# Fitting a minibinder to a nucleotidyltransferase surface

How does a small helical protein cover exposed hydrophobic side chains when charged groups lie right beside them? Covering the nonpolar surface is generally favorable, but it risks stripping water from the neighboring charges. Our target, a polymerase beta nucleotidyltransferase domain-containing protein from the TACK group, poses this problem.

Target sequence: MSEERYRYYTMSEEERKKVLDRLREILAKHGVELAIVFGSFTYAEEFRDIDIAVYSKKMTFQDLLRLGVDLELELGLPVDVAPLDQLPPRFRLNVLLRGIVLLEKPGLYECLYMQTQDELMQAETSTKRQRLTDTLRV

The starting design is a minibinder of 74 residues: PSEEFRERAREIIEPLYEILRETLQAIQERIDAGADPSDPVLQALYLEKYLIKKAIYALGQEIGEPDEVWEAMQ

All structures and binding changes here come from computation, not experiment. Each trial edits the best binder so far, called the template, and is compared with it. Residues belong to the binder unless marked as the target's.

## The second helix and its flanks

Trial 1 combines L42A, Y46F, L47I and Q74H. L42 and L47 rest on target V69 and F61 respectively, while Y46 and Q74 hydrogen-bond to target E72 and S40. For this variant, predicted affinity declines. No reliable binding arrangement emerges, so the cause remains open.

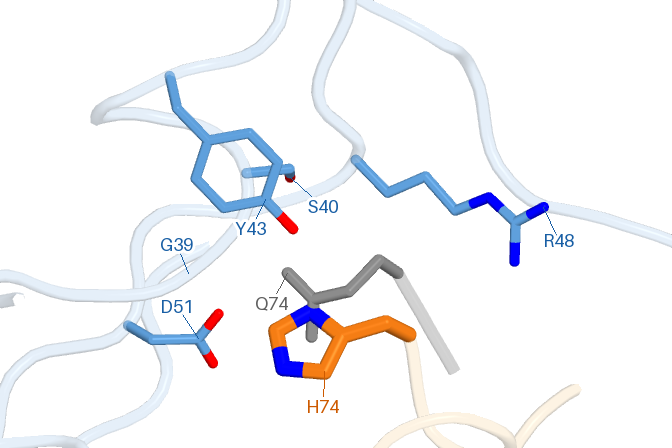
Q74H near target S40 and R48, with the old side chain gray, the new one orange and target residues blue. Throughout, dashed lines are the polar contacts of just the one model drawn; some don't hold up in repeat predictions, and the text doesn't count them.

Trial 2 makes P37R, S38D, Q43I and W70E. P37 lies against target V69, D70 and L73, and S38 has no lasting contact. Q43 hydrogen-bonds to target Q62, and W70 covers target F38, G39 and F91. Predicted engagement improves greatly, making this the template. R37 forms a salt bridge with target D70, and I43 meets target L65 and R66, whereas D38 and E70 only graze the surface. The new charge pair and nonpolar contact plausibly outweigh several hydrogen bonds lost at the binder's C-terminal end.

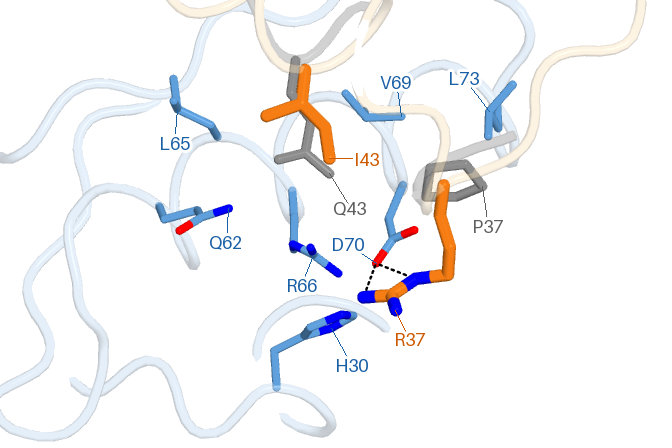
P37R and Q43I beside target L65, R66 and D70.

Trial 3 tests D36P and Y46M. D36 brushes target V69 and L73; Y46 lies over target G68, V69 and E72, hydrogen-bonding to E72 and the G68 backbone. Modelled binding strength shrinks sharply. M46 retains some packing but neither hydrogen bond, P36 loses touch, and K49 loses its salt bridge to target D80. The missing hydroxyl may matter, as may proline's constraint on the loop.

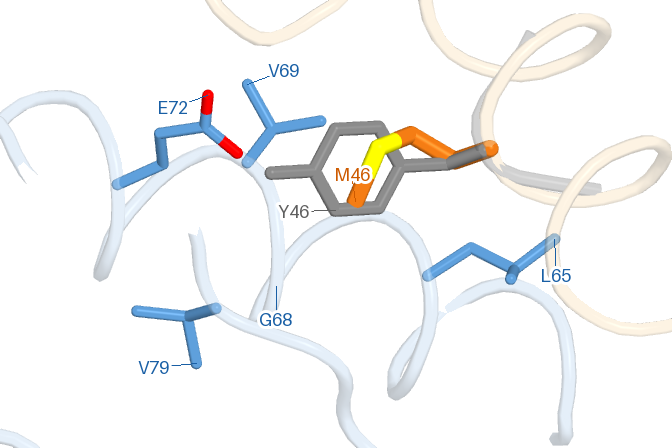
Y46M beside target G68, V69 and E72.

Trial 4 pairs L20N with K49P. L20 skims target Y6, while K49 bonds to target D80 and the V79 backbone. The change is predicted to hurt binding badly. The binder shifts, with N20 hydrogen-bonding to target E72 and P49 just reaching target V69. Proline removes the charge and probably distorts the second helix.

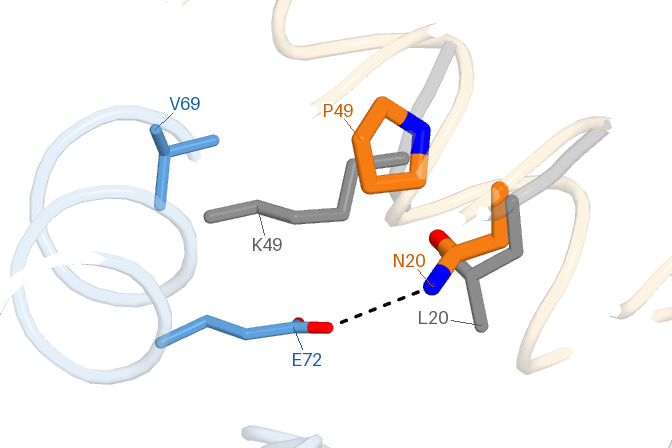
K49P and L20N near target V69 and E72, with the old binder overlaid on the new pose.

Trial 5 introduces I27L, Q28Y, Y46D and Y50F. I27 and Q28 lightly touch target E72, Y46 bonds to it, and Y50 sits on target F61 and P83. The set is computed to be strongly affinity-reducing, with no dependable pose. One suspect is D46, which swaps a ring for a negative charge near that target glutamate.

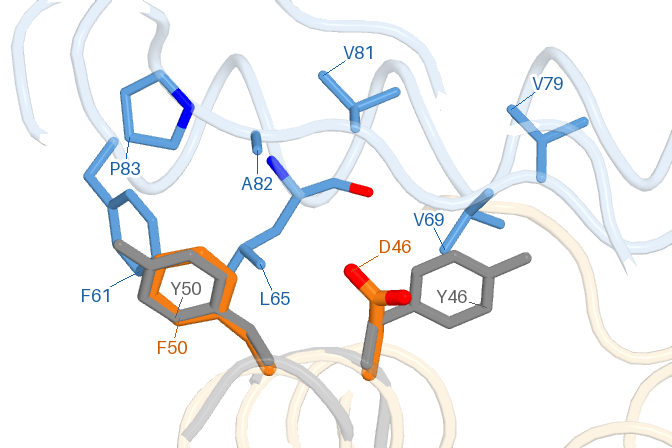
Y46D and Y50F near target F61, V69 and P83, with the variant overlaid on the template's pose.

Trial 6 makes A35G and L42W. A35 grazes target L73, and L42 contacts target V69. Predicted affinity decreases steeply, and the binder finds no convincing placement. Tryptophan may be too bulky here, or glycine may loosen the loop.

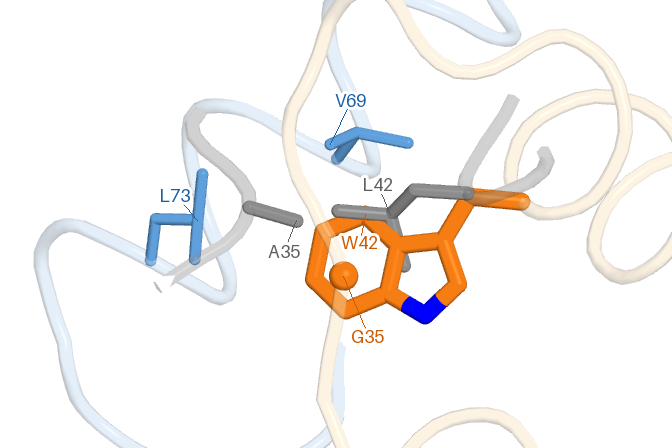
L42W and A35G beside target V69 and L73.

Trial 7 combines L42A, L47Y, Y50D and K53Y. The first three original residues cover target V69, F61, L65 and P83, while K53 pairs with target D49, D51 and D80. Modelled affinity declines severely, again without a trustworthy pose. Placing aspartate against a hydrophobic patch is a likely cost, though it is not tested alone.

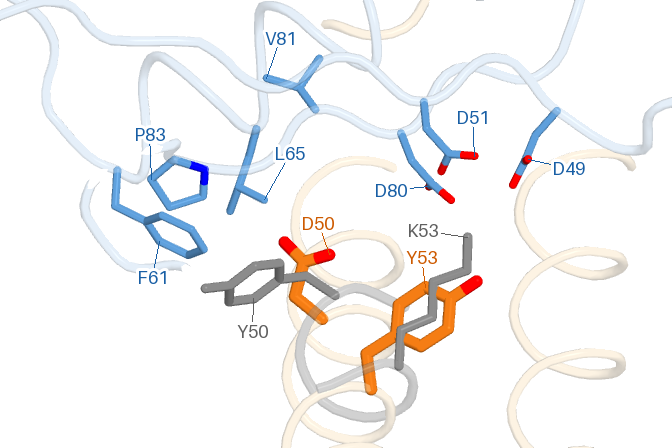
K53Y and Y50D near target F61, D80 and P83, with the variant superimposed on the template's pose.

Trial 8 tests R37Y, D38L, L42A and Y57F. R37 pairs with target D70, D38 brushes target R66, L42 meets target V69, and Y57 contacts target P88 and F91. Predicted engagement is comparable to the template's, so the template stays. Y37 spreads over target H30, R66, V69 and D70, and L38 leans on R66, perhaps offsetting the lost salt bridge. A42 still reaches target V69, and F57 keeps target F91. Y46 trades its hydrogen bond to target E72 for one to the target V81 backbone.

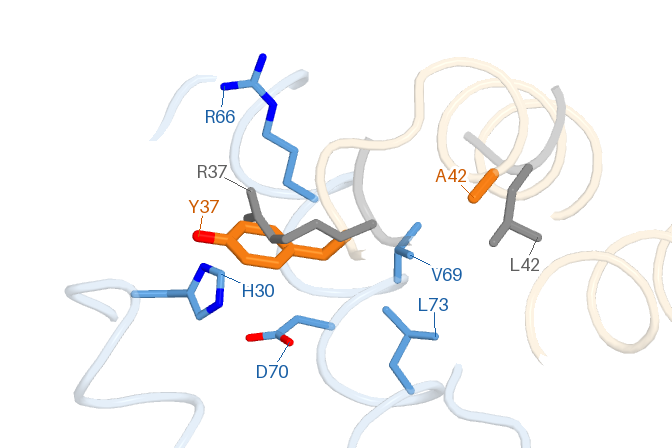
R37Y and L42A near target R66, V69 and D70.

## The target's proline-rich turn and aspartate cluster

Trial 9 makes K54M and Q61E, at positions with no persistent target contact. Computed binding strength grows, and both edits carry forward. M54 settles against target L87, and E61 just reaches target R90. Added nonpolar contact and a favorable charge near the arginine could each contribute.

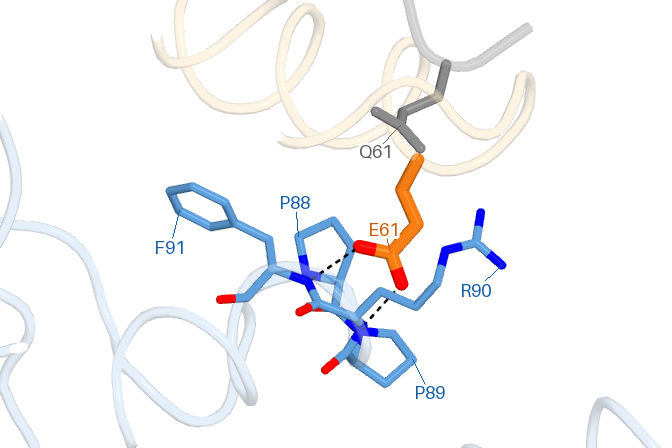
Q61E beside target P88, P89, R90 and F91.

Trial 10 is the single edit L24K, replacing a leucine that now makes no stable target contact. It is predicted to help binding and joins the template. K24 forms salt bridges with target D49 and D80, and Q74 gains a hydrogen bond to target D51. The long, positive side chain probably succeeds by reaching an acidic cluster for which leucine offers no partner.

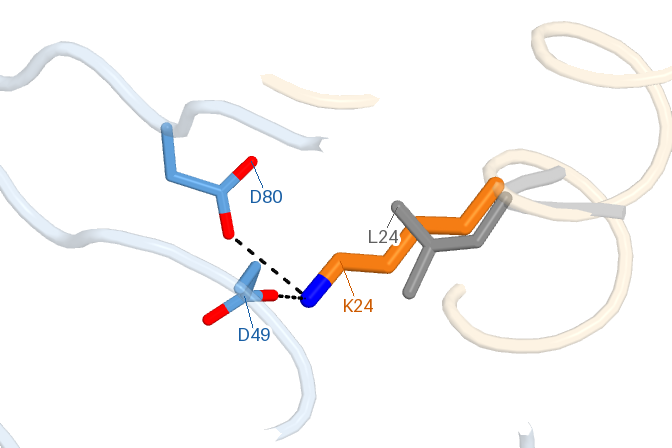
L24K beside target D49 and D80.

Trial 11 pairs K24R with E61N. K24 bridges those two aspartates. E61 now lies along target P88, P89 and R90, hydrogen-bonding to the backbone of target R90 and F91. The prediction marks this pair as strongly affinity-reducing. R24 preserves both salt bridges, but N61 keeps only target P88. This points toward E61, whose carboxylate suits the backbone NH groups typically exposed at the start of a helix.

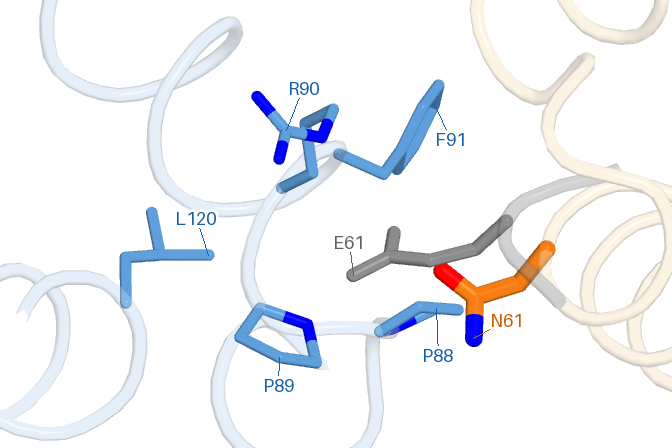
E61N near target P88, R90 and F91.

Trial 12 makes K53M and Y57I. K53 pairs with target D51 and D80, and Y57 covers target L87, P88 and F91. Predicted affinity increases, and the variant becomes the template. I57 keeps all three neighbors, while M53 lies against target D80 without salt bridges. E70 also no longer sits close to the like-charged target D51. With K24 already serving the cluster, a second lysine may be dispensable, but the contacts do not clearly explain the gain.

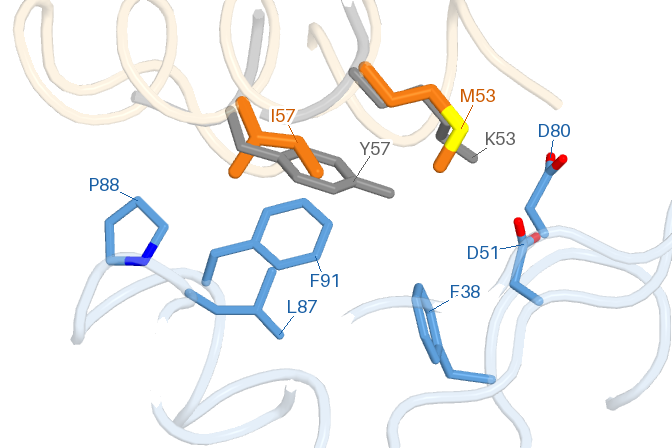
Y57I and K53M near target D80, L87, P88 and F91.

## Along the interface to the third helix

Trial 13 tests R37Y and L47K. R37 pairs with target D70 close to target R66, and L47 covers target F61 and L65. For this variant, modelled affinity falls. Y37 contacts target D70 and L73 and hydrogen-bonds to target E74, while K47 keeps leucine's neighbors. Since R37Y was tolerated in trial 8, the charge on a hydrophobic patch is the likelier culprit.

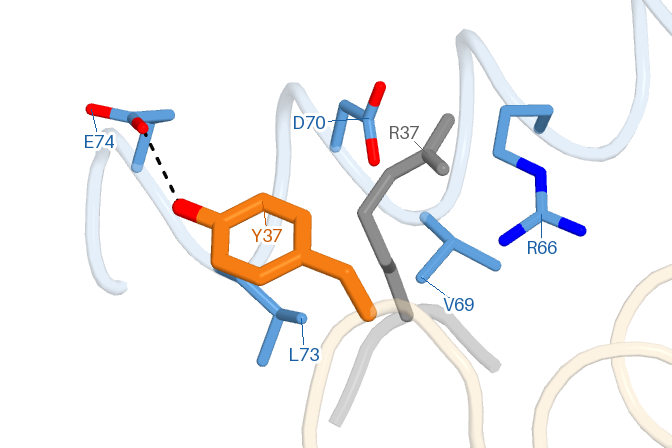
R37Y near target D70, L73 and E74.

Trial 14 combines I57Y and E61V. I57 touches target L87, P88 and F91, and E61 bonds to the target backbone at R90 and F91. Predicted engagement is greatly reduced. Y57 keeps the same partners, but V61 touches only target P88. As in trial 11, losing the glutamate's hydrogen bonds is a plausible cause, though the tyrosine may add to it.

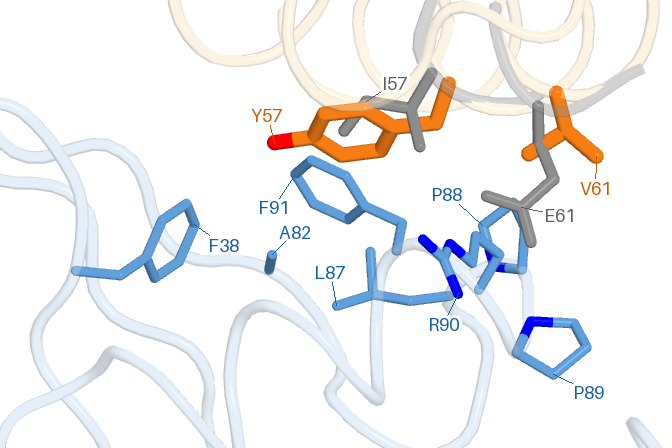
I57Y and E61V near target P88, R90 and F91.

Trial 15 introduces D38N, L47Y, A58Q and M73E. D38 now pairs with target R66, and L47 rests on target F61 and L65. A58 skims target P88, and M73 skims target R48 and D49. Computed binding strength shrinks. Y47 and Q58 keep similar contacts, but N38 loses the salt bridge and E73 approaches target D51. Poorer charge matching probably contributes.

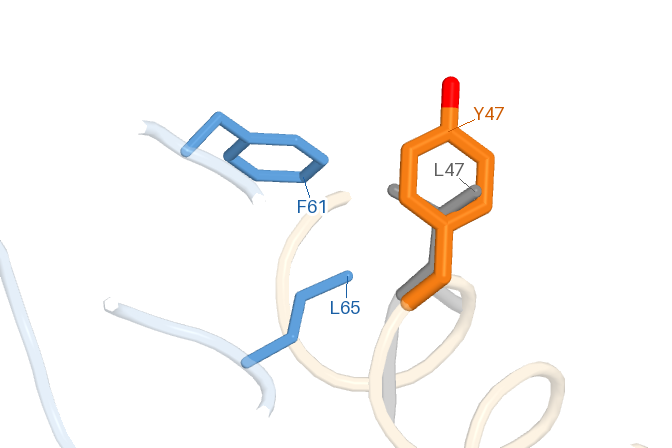
L47Y beside target F61 and L65.

Trial 16 makes D67N and E70Q. D67 hydrogen-bonds to target N94 and pairs with target R98, while E70 now lies against target F38 and F91. The change is predicted to hurt binding. The amides retain the hydrogen bond and packing, but the salt bridge disappears and E61 loses some contact. Negative charge appears useful here.

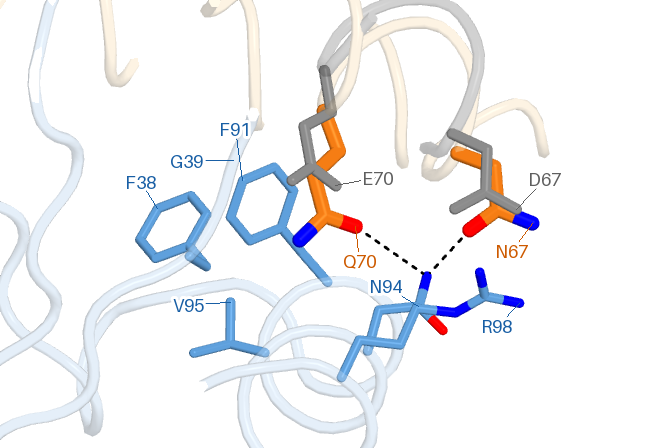
E70Q and D67N near target F38, F91, N94 and R98.

## The whole interface

The best design overall comes from trial 12. It has a confidently modelled interface and is predicted to bind far better than the start, carrying L24K, P37R, S38D, Q43I, K53M, K54M, Y57I, Q61E and W70E.

Final sequence: PSEEFRERAREIIEPLYEILRETKQAIQERIDAGADRDDPVLIALYLEKYLIMMAIIALGEEIGEPDEVEEAMQ

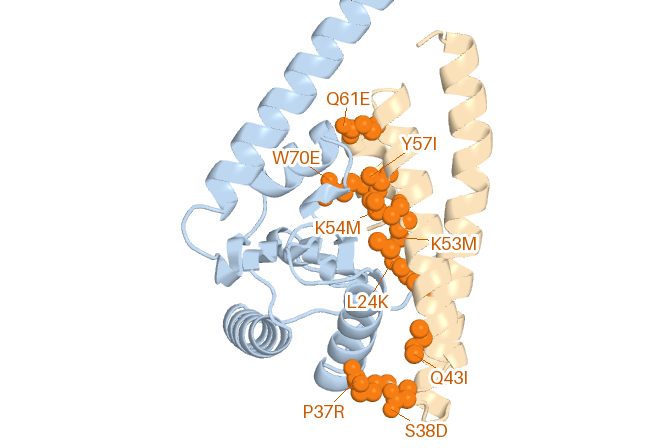
The final complex, with the target pale blue, the binder pale orange and side chains that differ from the start as orange spheres.

The predictions favor a largely nonpolar face on the second helix. L47 and Y50 cover the target's F61 patch, M54 and I57 cover target L87, P88 and F91, and leucine or a smaller residue at 42 meets target V69. Y46 supplies both a ring and a hydroxyl near target G68 and E72.

Around that face, they favor complementary charges: K24 and K49 toward the target's D49 and D80 cluster, R37 toward target D70, D38 toward target R66, and D67 toward target R98. Position 61 appears to need glutamate against the backbone of target R90 and F91, whereas 53 can be uncharged. Only L24K was tested alone, so the other preferences are inferred from combinations.

The same predictions argue against charges at 47 or 50, proline within the second helix, great bulk at 42, replacing Y46 or E61, and added acids near target D51.